A site that mixes aromatic rings and small hydrophobic groups with an acidic side chain and exposed backbone poses an awkward problem: a binder has to cover the greasy parts without stranding polar groups that water would otherwise satisfy. Here that site belonged to a DUF2185 domain-containing protein from a Xanthomonadales bacterium, and the binder was a 122-residue nanobody, numbered sequentially along its chain. All structures and outcomes were computed, and none was confirmed by experiment.

Target: MSSKPFRLQPEQLRPIVVGYGGGIATDRIMKDGARIGYCYREHPDSAVDSGWRFFAGDESQAYVDDPTHLAYYDLNTIANYDPDIVTVIESGVGEAFERDASGQWVAIKD

Starting nanobody: QVQLVESGGGVVQAGGSLRLSCAASGSGVIIKAEAWYRQAPGNVRRLVAAIKTEDGSTNYEDSVRGRFTISRDNAENTVSLQMNSLKPEDTAIYYCNVVYQELDSQELRESWGQGTQVTVSS

Co-folded model of the target and the binder:
């Protein structure tokens, strides 16, 4: 198992969405440079959890089942990796989104 | 790493008050939020109150709203829970929780205290 560095350094992070709590993102996004292709908001697990879960969309089930490929991040941190989440993060619990062929967020049913 | 030390628990009669304190220690971290949880016998641990360090906003479980107050002392690096008008159903082990980010990492992490017993007798 190899430890891959984050694509951004902490000094590169800027305030984009402040005060929205934390969410889960996969290493496909945070380390491999993929855009977020799928996300959903579930009931928060803690006081700081927004409930948001972000995926590149190309992760295999085995990849996602390995907990070393996912971690918690401040939503501001995730937004630095893919600022387009700004358009969906106000959406309510139970909502899910994927990108269409043009790269725009489209609401989907869970 | 953040280490937590809770204090202030004990036995009190219904209608009484207690103040819980939690001192956080650790270097190289940014604390994002602090909270108190409680666990009654045979039950899951549940949020009681939380405070975000960024803006000081608070969140309370409905059953404690108006009776409990969470506050933070930046100079002492402590979080406190003032518990007034205590009821027997407040009897539980109370745990301090902190969510933080290490300065050289981007991940959020958690630390938990060992817990302090609060017993409210009728």
């Amino acid at each position: 198992m190899s430890s891959k560095p984050f694509r951004l350094q902490p000094e590169q992070l800027r305030p984009i969405v402040v005060g929205y709590g934390g969410g889960i993102a996969t290493d496909r996004i945070m380390k491999d440079g993929a855009r977020i292709g799928y996300c959903y908001r579930e009931h928060p697990d803690s006081a700081v959890d927004s409930g948001w879960r972000f995926f590149a969309g190309d992760e295999s089930q085995a990849y996602v089942d390995d907990p070393t490929h996912l971690a918690y991040y401040d939503l501001n941190t995730i937004a630095n990796y893919d600022p387009d989440i700004v358009t969906v993060i106000e959406s309510g619990v139970g909502e899910a989104f994927e990108r269409d062929a043009s790269g725009q967020w489209v609401a989907i049913k869970d | 790493q953040v280490q937590l030390v809770e204090s202030g628990g004990g036995v009190v009669q219904a209608g009484g008050s207690l103040r819980l304190s939690c001192a956080a220690s650790g270097s190289g971290v940014i604390i994002k939020a602090e909270a108190w949880y409680r666990q009654a016998p045979g039950n899951v641990r549940r949020l009681v109150a939380a405070i975000k360090t960024e803006d000081g906003s608070t969140n309370y479980e409905d059953s404690v709203r108006g009776r409990f107050t969470i506050s933070r002392d930046n100079a002492e690096n402590t979080v406190s829970l003032q518990m007034n008008s205590l009821k027997p159903e407040d009897t539980a082990i109370y745990y301090c929780n902190v969510v933080y980010q290490e300065l050289d990492s981007q991940e959020l992490r958690e630390s938990w205290g060992q817990g302090t017993q609060v017993t409210v007798s009728s």

## Variant 1: CDR2 and CDR3

Glu54 to Ala in CDR2, with Tyr100 to Trp, Gln101 to Tyr and Gln106 to Pro in CDR3, was predicted to disfavor binding. Originally, binder Gln106 lay against target Phe6, Leu13, Tyr73, Thr77 and Tyr81, hydrogen bonding to Tyr81 and the Leu8 backbone. Binder Glu54 touched target Val18, while positions 100 and 101 had no steady partners. The variant could not be placed reliably, leaving the cause unclear, and the starting design remained the current lead.

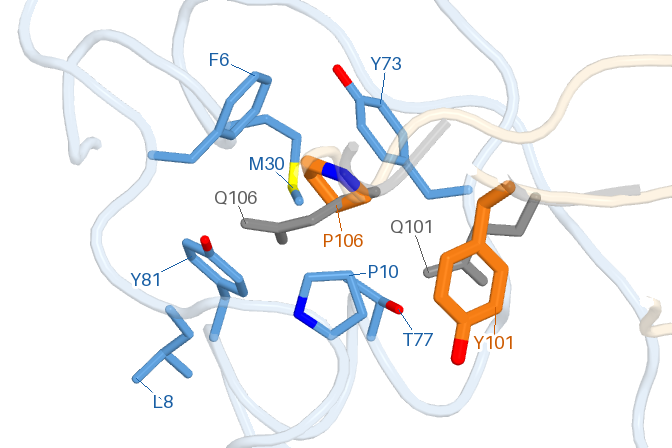
Gln106 to Pro and Gln101 to Tyr, shown with target Phe6, Tyr73 and Tyr81, with old side chains gray, new ones orange and target residues blue. Here and below, any dashes link polar atoms that lie close in one sampled model; the description keeps to bonds found in a majority of the models.

## Variant 2: positions 32 and 107

Lys32 to Tyr in CDR1 plus Glu107 to Asp in CDR3 seemed to enhance predicted affinity. Binder position 32 traded a salt bridge with target Asp74 for packing against the same residue. The shorter Asp107 kept target Tyr73 but lost Ala71, and the binder's framework Leu47 left target Ala47. Given those losses, the broad tyrosine ring looked the likelier contributor, though it was never isolated. Both mutations were carried forward.

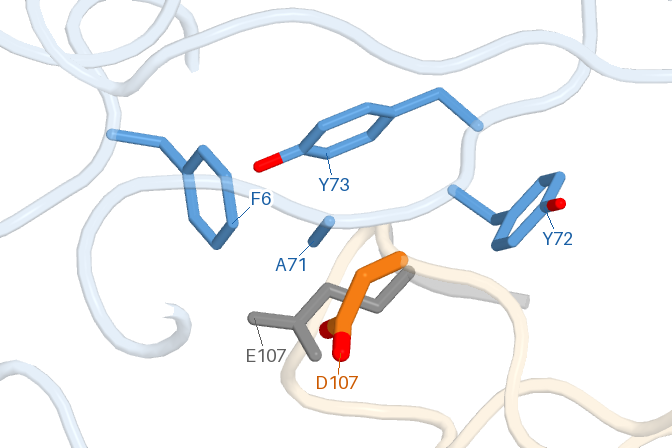
Glu107 to Asp beside target Phe6, Ala71, Tyr72 and Tyr73.

## Variant 3: positions 54, 103, 106 and 107

Here's the takeaway for Glu54 to Ala in CDR2 with Leu103 to Arg, Gln106 to Pro and Asp107 to Glu in CDR3: predicted binding held about steady. Binder Pro106 kept target Phe6 and Tyr73 but gave up Leu13 and the glutamine's hydrogen bonds. Meanwhile, Glu107 added target Phe6 and Ala71, and binder Leu47 regained target Ala47. Ala54 lost a faint contact with target Val18, and Arg103 grazed target Pro10. Gains and losses may have cancelled, and the current lead stayed.

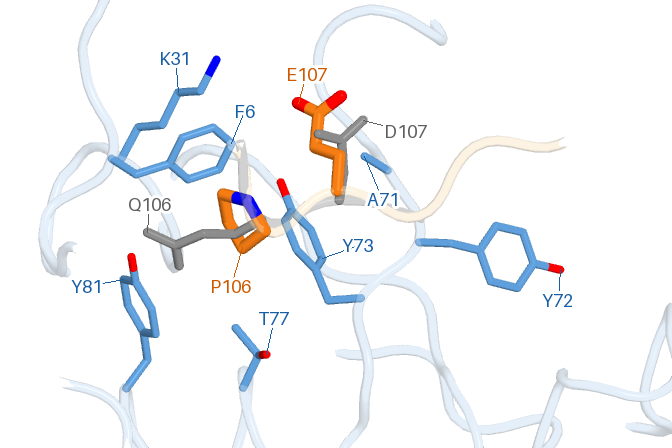
Gln106 to Pro and Asp107 to Glu near target Phe6, Ala71 and Tyr73.

## Variant 4: positions 52, 102, 103 and 106

Lys52 to Met in CDR2, with Glu102 to Tyr, Leu103 to Asp and Gln106 to Pro in CDR3, favored modelled binding. Where the lysine had only brushed target Ala47, methionine settled against target Val48, a sensible pairing of uncharged, greasy side chains. Pro106 again held target Phe6 and Tyr73 without hydrogen bonds, Asp103 skimmed target Pro10, and Tyr102 found no steady partner. Binder Leu47 and Asp107 also gained target Ala47 and Phe6, respectively. No single mutation could claim the credit, and all four entered the current lead.

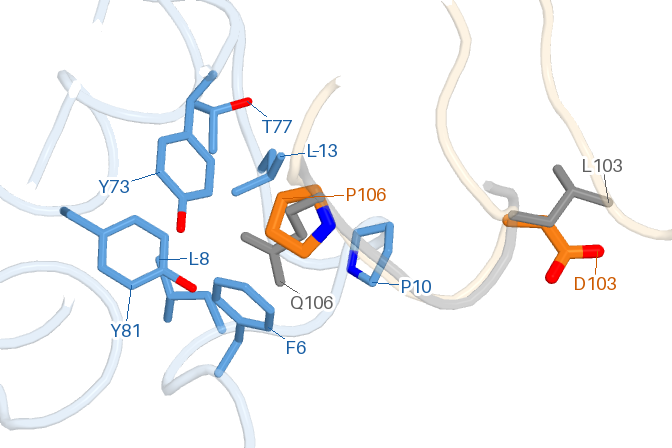
Gln106 to Pro and Leu103 to Asp near target Phe6, Pro10 and Tyr73.

## Variant 5: all three loops

Tyr32 to Gln, Met52 to Leu and, in CDR3, Leu108 to Val seemed to diminish predicted affinity sharply. In the current lead, Tyr32 covered target Val48 and Asp74 and hydrogen bonded to Asp74, while Met52 also met that valine. Binder Leu108 paired backbone to backbone with Tyr72 on a target strand, resting against Tyr72 and Tyr73. No dependable pose emerged for the variant, perhaps because glutamine and valine offered less packing surface. It was dropped.

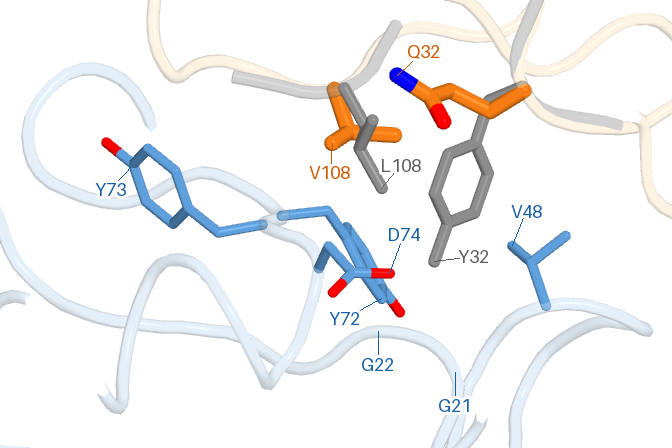
Leu108 to Val and Tyr32 to Gln, overlaid on the earlier pose, with target Val48, Tyr72 and Asp74.

## Variant 6: positions 54, 104 and 108

For Glu54 to Asp in CDR2 with Asp104 to Glu and Leu108 to Tyr in CDR3, the takeaway was that computed binding deteriorated badly. Binder Glu54 and Asp104 had made only glancing contact with target Val18 and Pro10, respectively. That cast suspicion on position 108, where a rigid ring might not fit the leucine's place beside target Tyr72 and Tyr73. Without a trustworthy pose this remained a guess, and nothing was kept.

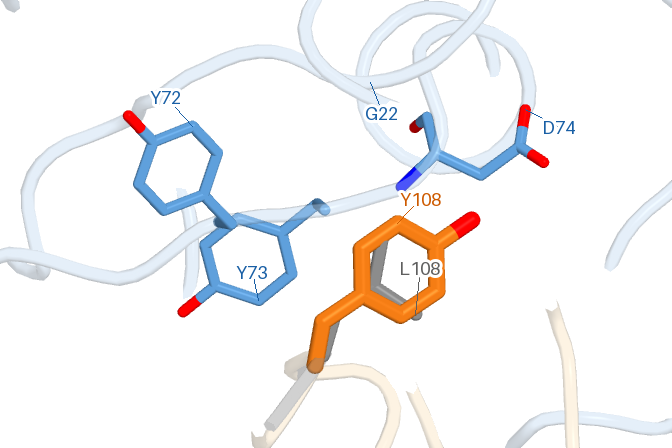
Leu108 to Tyr beside target Gly22, Tyr72, Tyr73 and Asp74.

## Variant 7: positions 50 and 108

Ala50 to Val in CDR2 and Leu108 to Ile in CDR3 strongly disfavored predicted binding. Val50 firmed up a marginal contact with target Ala47. Ile108 preserved the backbone hydrogen bond and packing at target Tyr72 and Tyr73, even adding Asp74, while binder Asp107 lost target Phe6. These contacts did not explain so large a drop, although both new side chains branched close to the backbone and might have strained the fit. The current lead stood.

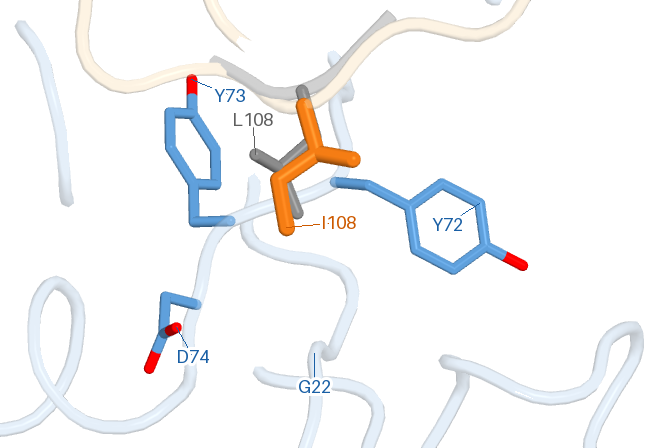
Leu108 to Ile with target Tyr72, Tyr73 and Asp74.

## Variant 8: neighbors in CDR3

Asp107 to Tyr with Leu108 to Phe appeared to weaken modelled affinity greatly. The original pair had lain along target Phe6, Tyr72 and Tyr73, with Leu108 supplying the backbone hydrogen bond. Aromatic rings often suit an aromatic patch, but here their bulk may have kept the two backbones apart. The variant had no convincing placement and was set aside.

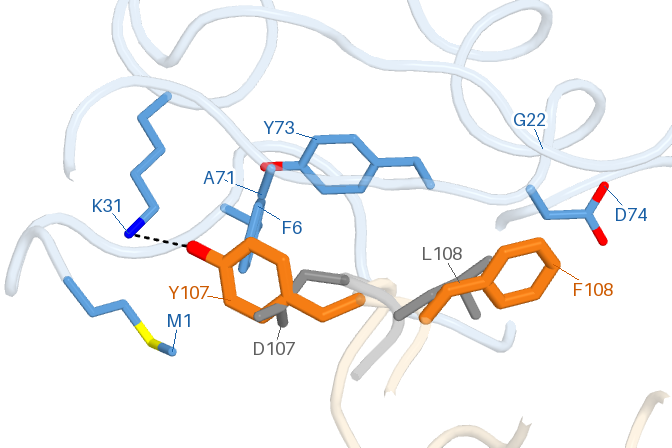
Asp107 to Tyr and Leu108 to Phe with target Phe6, Ala71 and Tyr73.

## Variant 9: positions 33, 106 and 107

The takeaway for Ala33 to Met in CDR1, Pro106 to Ile and Asp107 to Trp: predicted binding deteriorated steeply. Binder Ala33 had just reached target Val48, while Pro106 and Asp107 both leaned on target Phe6 and Tyr73. Every replacement was larger, so crowding was plausible, but the pose was too uncertain to show it. The current lead was unchanged.

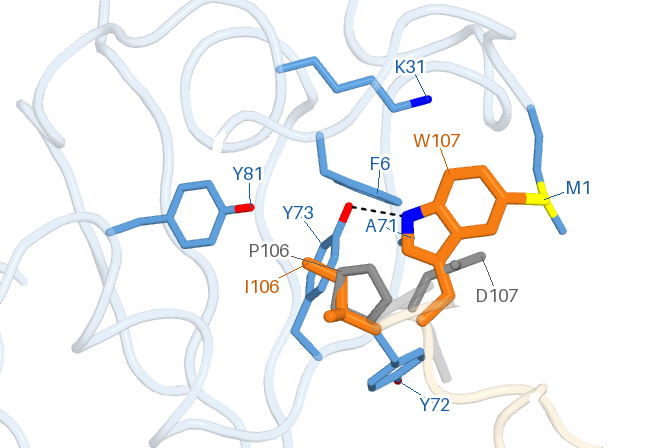
Pro106 to Ile and Asp107 to Trp with target Phe6, Tyr73 and Tyr81.

## Variant 10: four hydrophobic replacements

Ala50 to Ile in CDR2, with Val99 to Phe, Pro106 to Leu and Asp107 to Met in CDR3, was predicted to disfavor binding heavily. Ile50 pressed on target Ala47, and Phe99 extended from target Val48 to Ser46. Leu106 added target Pro10, Thr77 and Tyr81, and Met107 added target Ala71. Binder Met52, however, lost target Val48, possibly displaced by the bulk nearby. Touching more of the target was no guarantee of a better fit, and the variant was discarded.

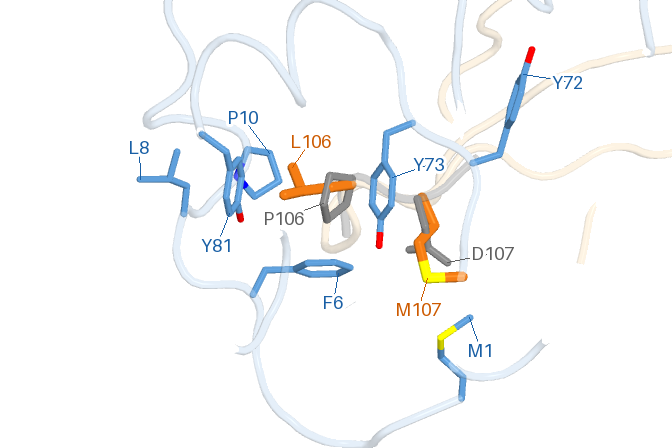
Pro106 to Leu and Asp107 to Met near target Phe6, Pro10, Tyr73 and Tyr81.

## Variant 11: positions 107 and 108

Asp107 to Leu with Leu108 to Glu seemed to reduce computed affinity drastically. This reversed the order of acidic and hydrophobic side chains along target Phe6, Tyr72 and Tyr73. No reliable complex was found, but a glutamate in the leucine's place would probably be costly to strip of water and might repel target Asp74. Neither mutation was retained.

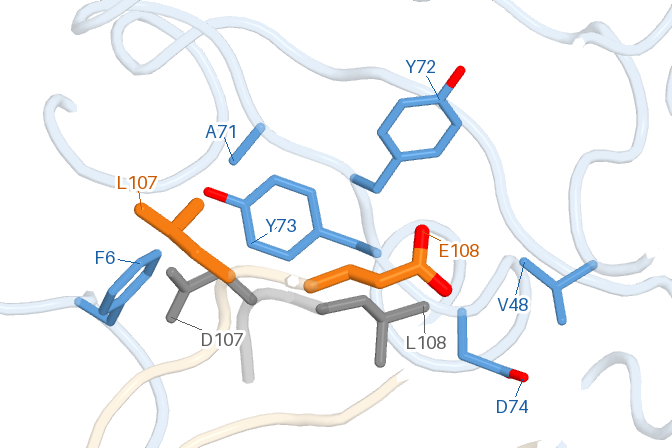
Leu108 to Glu and Asp107 to Leu, overlaid on the earlier pose, with target Tyr72, Tyr73 and Asp74.

## Variant 12: positions 104 and 106

For Asp104 to Met and Pro106 to Tyr, the upshot was that predicted binding held roughly steady. Tyr106 kept target Phe6 and Tyr73, spread onto Leu8, Pro10, Leu13 and Thr77, and hydrogen bonded to the backbone of Leu8 and Gln9. Binder position 104 shifted its light touch from target Pro10 to Phe6, while Asp107 exchanged target Phe6 for Met1. The contacts did not reveal why this richer network brought no gain. The current lead kept its proline and aspartate.

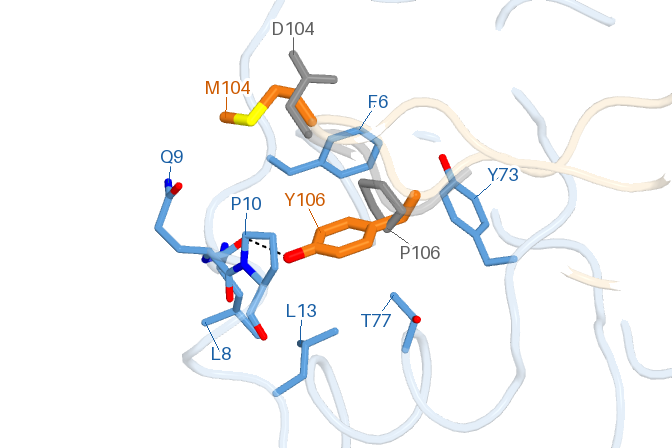
Pro106 to Tyr and Asp104 to Met near target Phe6, Leu8, Gln9 and Pro10.

## Variant 13: positions 50, 103, 105 and 108

Ala50 to Leu in CDR2, with Asp103 to Ser, Ser105 to Arg and Leu108 to Pro in CDR3, greatly disfavored modelled binding. The first three positions had only skimmed the target, around Ala47, Pro10 and Phe6. Proline lacks an amide hydrogen and restricts the backbone, so at 108 it could have disrupted the pairing with target Tyr72. No credible pose was available to check this, and the variant was rejected.

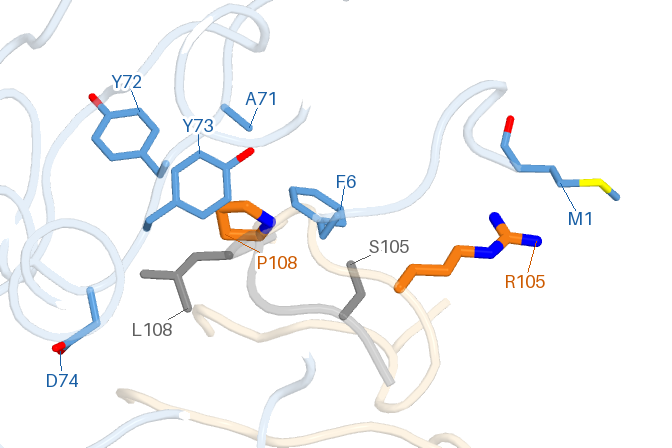
Leu108 to Pro and Ser105 to Arg, overlaid on the earlier pose, with target Phe6, Tyr72 and Tyr73.

## Variant 14: positions 53, 100 and 107

Thr53 to Ala in CDR2, with Tyr100 to Trp and Asp107 to Glu in CDR3, seemed to raise predicted affinity. Glutamate, longer by one methylene, retained target Phe6 and Tyr73 and recovered Ala71. Binder positions 53 and 100 had no steady target contact before or after, though they could have shaped the loops, so the glutamate's share was uncertain. All three joined the current lead.

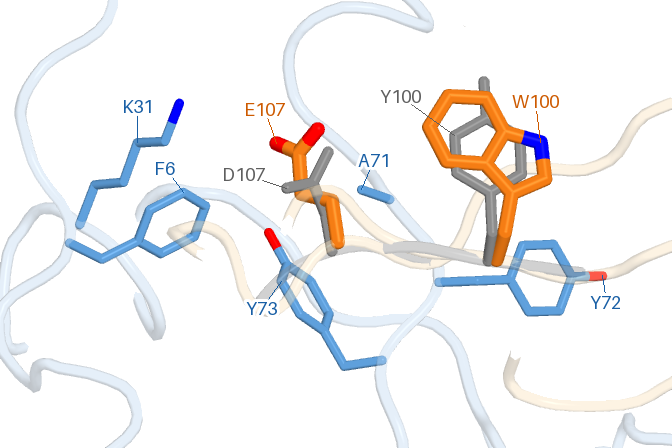
Asp107 to Glu and Tyr100 to Trp, shown with target Phe6, Ala71 and Tyr73.

## Variant 15: positions 32, 52 and 106

Here's the takeaway for Tyr32 to Arg, Met52 to Ile and Pro106 to Ala: computed binding deteriorated severely. Binder Pro106 had been resting on target Phe6, Tyr73 and Thr77, and Met52 by now only grazed target Val48. Arginine could in principle pair with target Asp74, but may have been a poor substitute for the tyrosine ring over Val48, while alanine offered less surface than proline. The variant could not be positioned with confidence and was dropped.

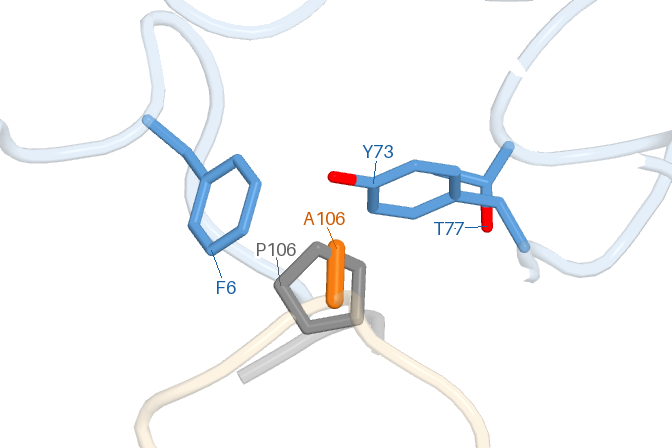
Pro106 to Ala with target Phe6, Tyr73 and Thr77.

## Variant 16: positions 32 and 103

Tyr32 to Asp in CDR1 and Asp103 to Lys in CDR3 strongly disfavored predicted binding. Binder position 32 lost its packing on target Val48 and Asp74 along with its hydrogen bond, whereas position 103 brushed target Pro10 either way. The likelier cause was therefore the short aspartate at 32, which lacked the ring and shared the charge of target Asp74. The current lead remained.

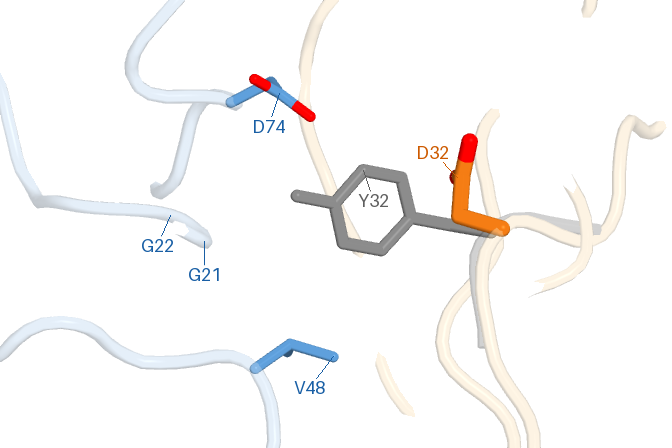
Tyr32 to Asp with target Gly21, Gly22, Val48 and Asp74.

## What this target wanted

The best design overall was variant 14, with a confidently modelled interface and far better predicted binding than the start. It carried Lys32 to Tyr, Lys52 to Met, Thr53 to Ala, Tyr100 to Trp, Glu102 to Tyr, Leu103 to Asp and Gln106 to Pro, with position 107 back at glutamate.

Final nanobody: QVQLVESGGGVVQAGGSLRLSCAASGSGVIIYAEAWYRQAPGNVRRLVAAIMAEDGSTNYEDSVRGRFTISRDNAENTVSLQMNSLKPEDTAIYYCNVVWQYDDSPELRESWGQGTQVTVSS

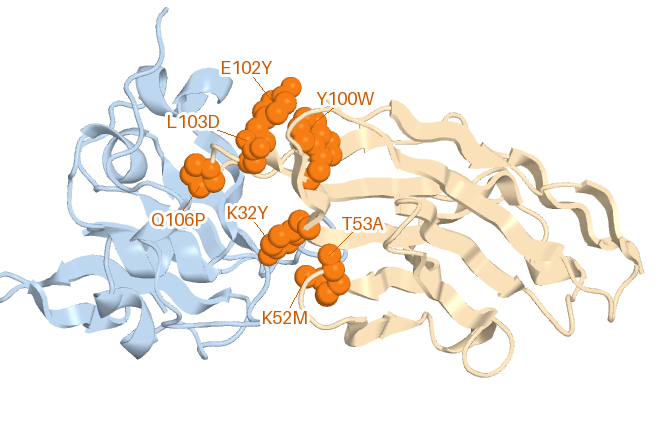
The whole final complex, with the target pale blue, the binder pale orange and side chains that differ from the start as orange spheres.

The predictions favored an interface carried by binder positions 106 to 108, lying over target Phe6 and the strand from Ala71 to Tyr73. Leucine was preferred at 108, with its backbone bonded to target Tyr72. Position 107 did best as an acidic residue, with glutamate reaching target Ala71. Proline served at 106, though glutamine and tyrosine also appeared in competitive designs. In CDR1, the predictions favored Tyr32, which offered both packing on target Val48 and a hydrogen bond to Asp74. Binder Val99 and Leu47 supplied moderately sized hydrophobic groups against target Val48 and Ala47, and framework Tyr37 hydrogen bonded to the backbone of target Ala47.

The predictions argued against replacing binder Leu108, even with isoleucine, against swapping Tyr32 for glutamine or a charged residue, against enlarging Ala50, and against hydrophobic or aromatic side chains at 107. Every variant with one of those changes fared far worse, although each carried other mutations too, so these were recurring patterns and not isolated effects.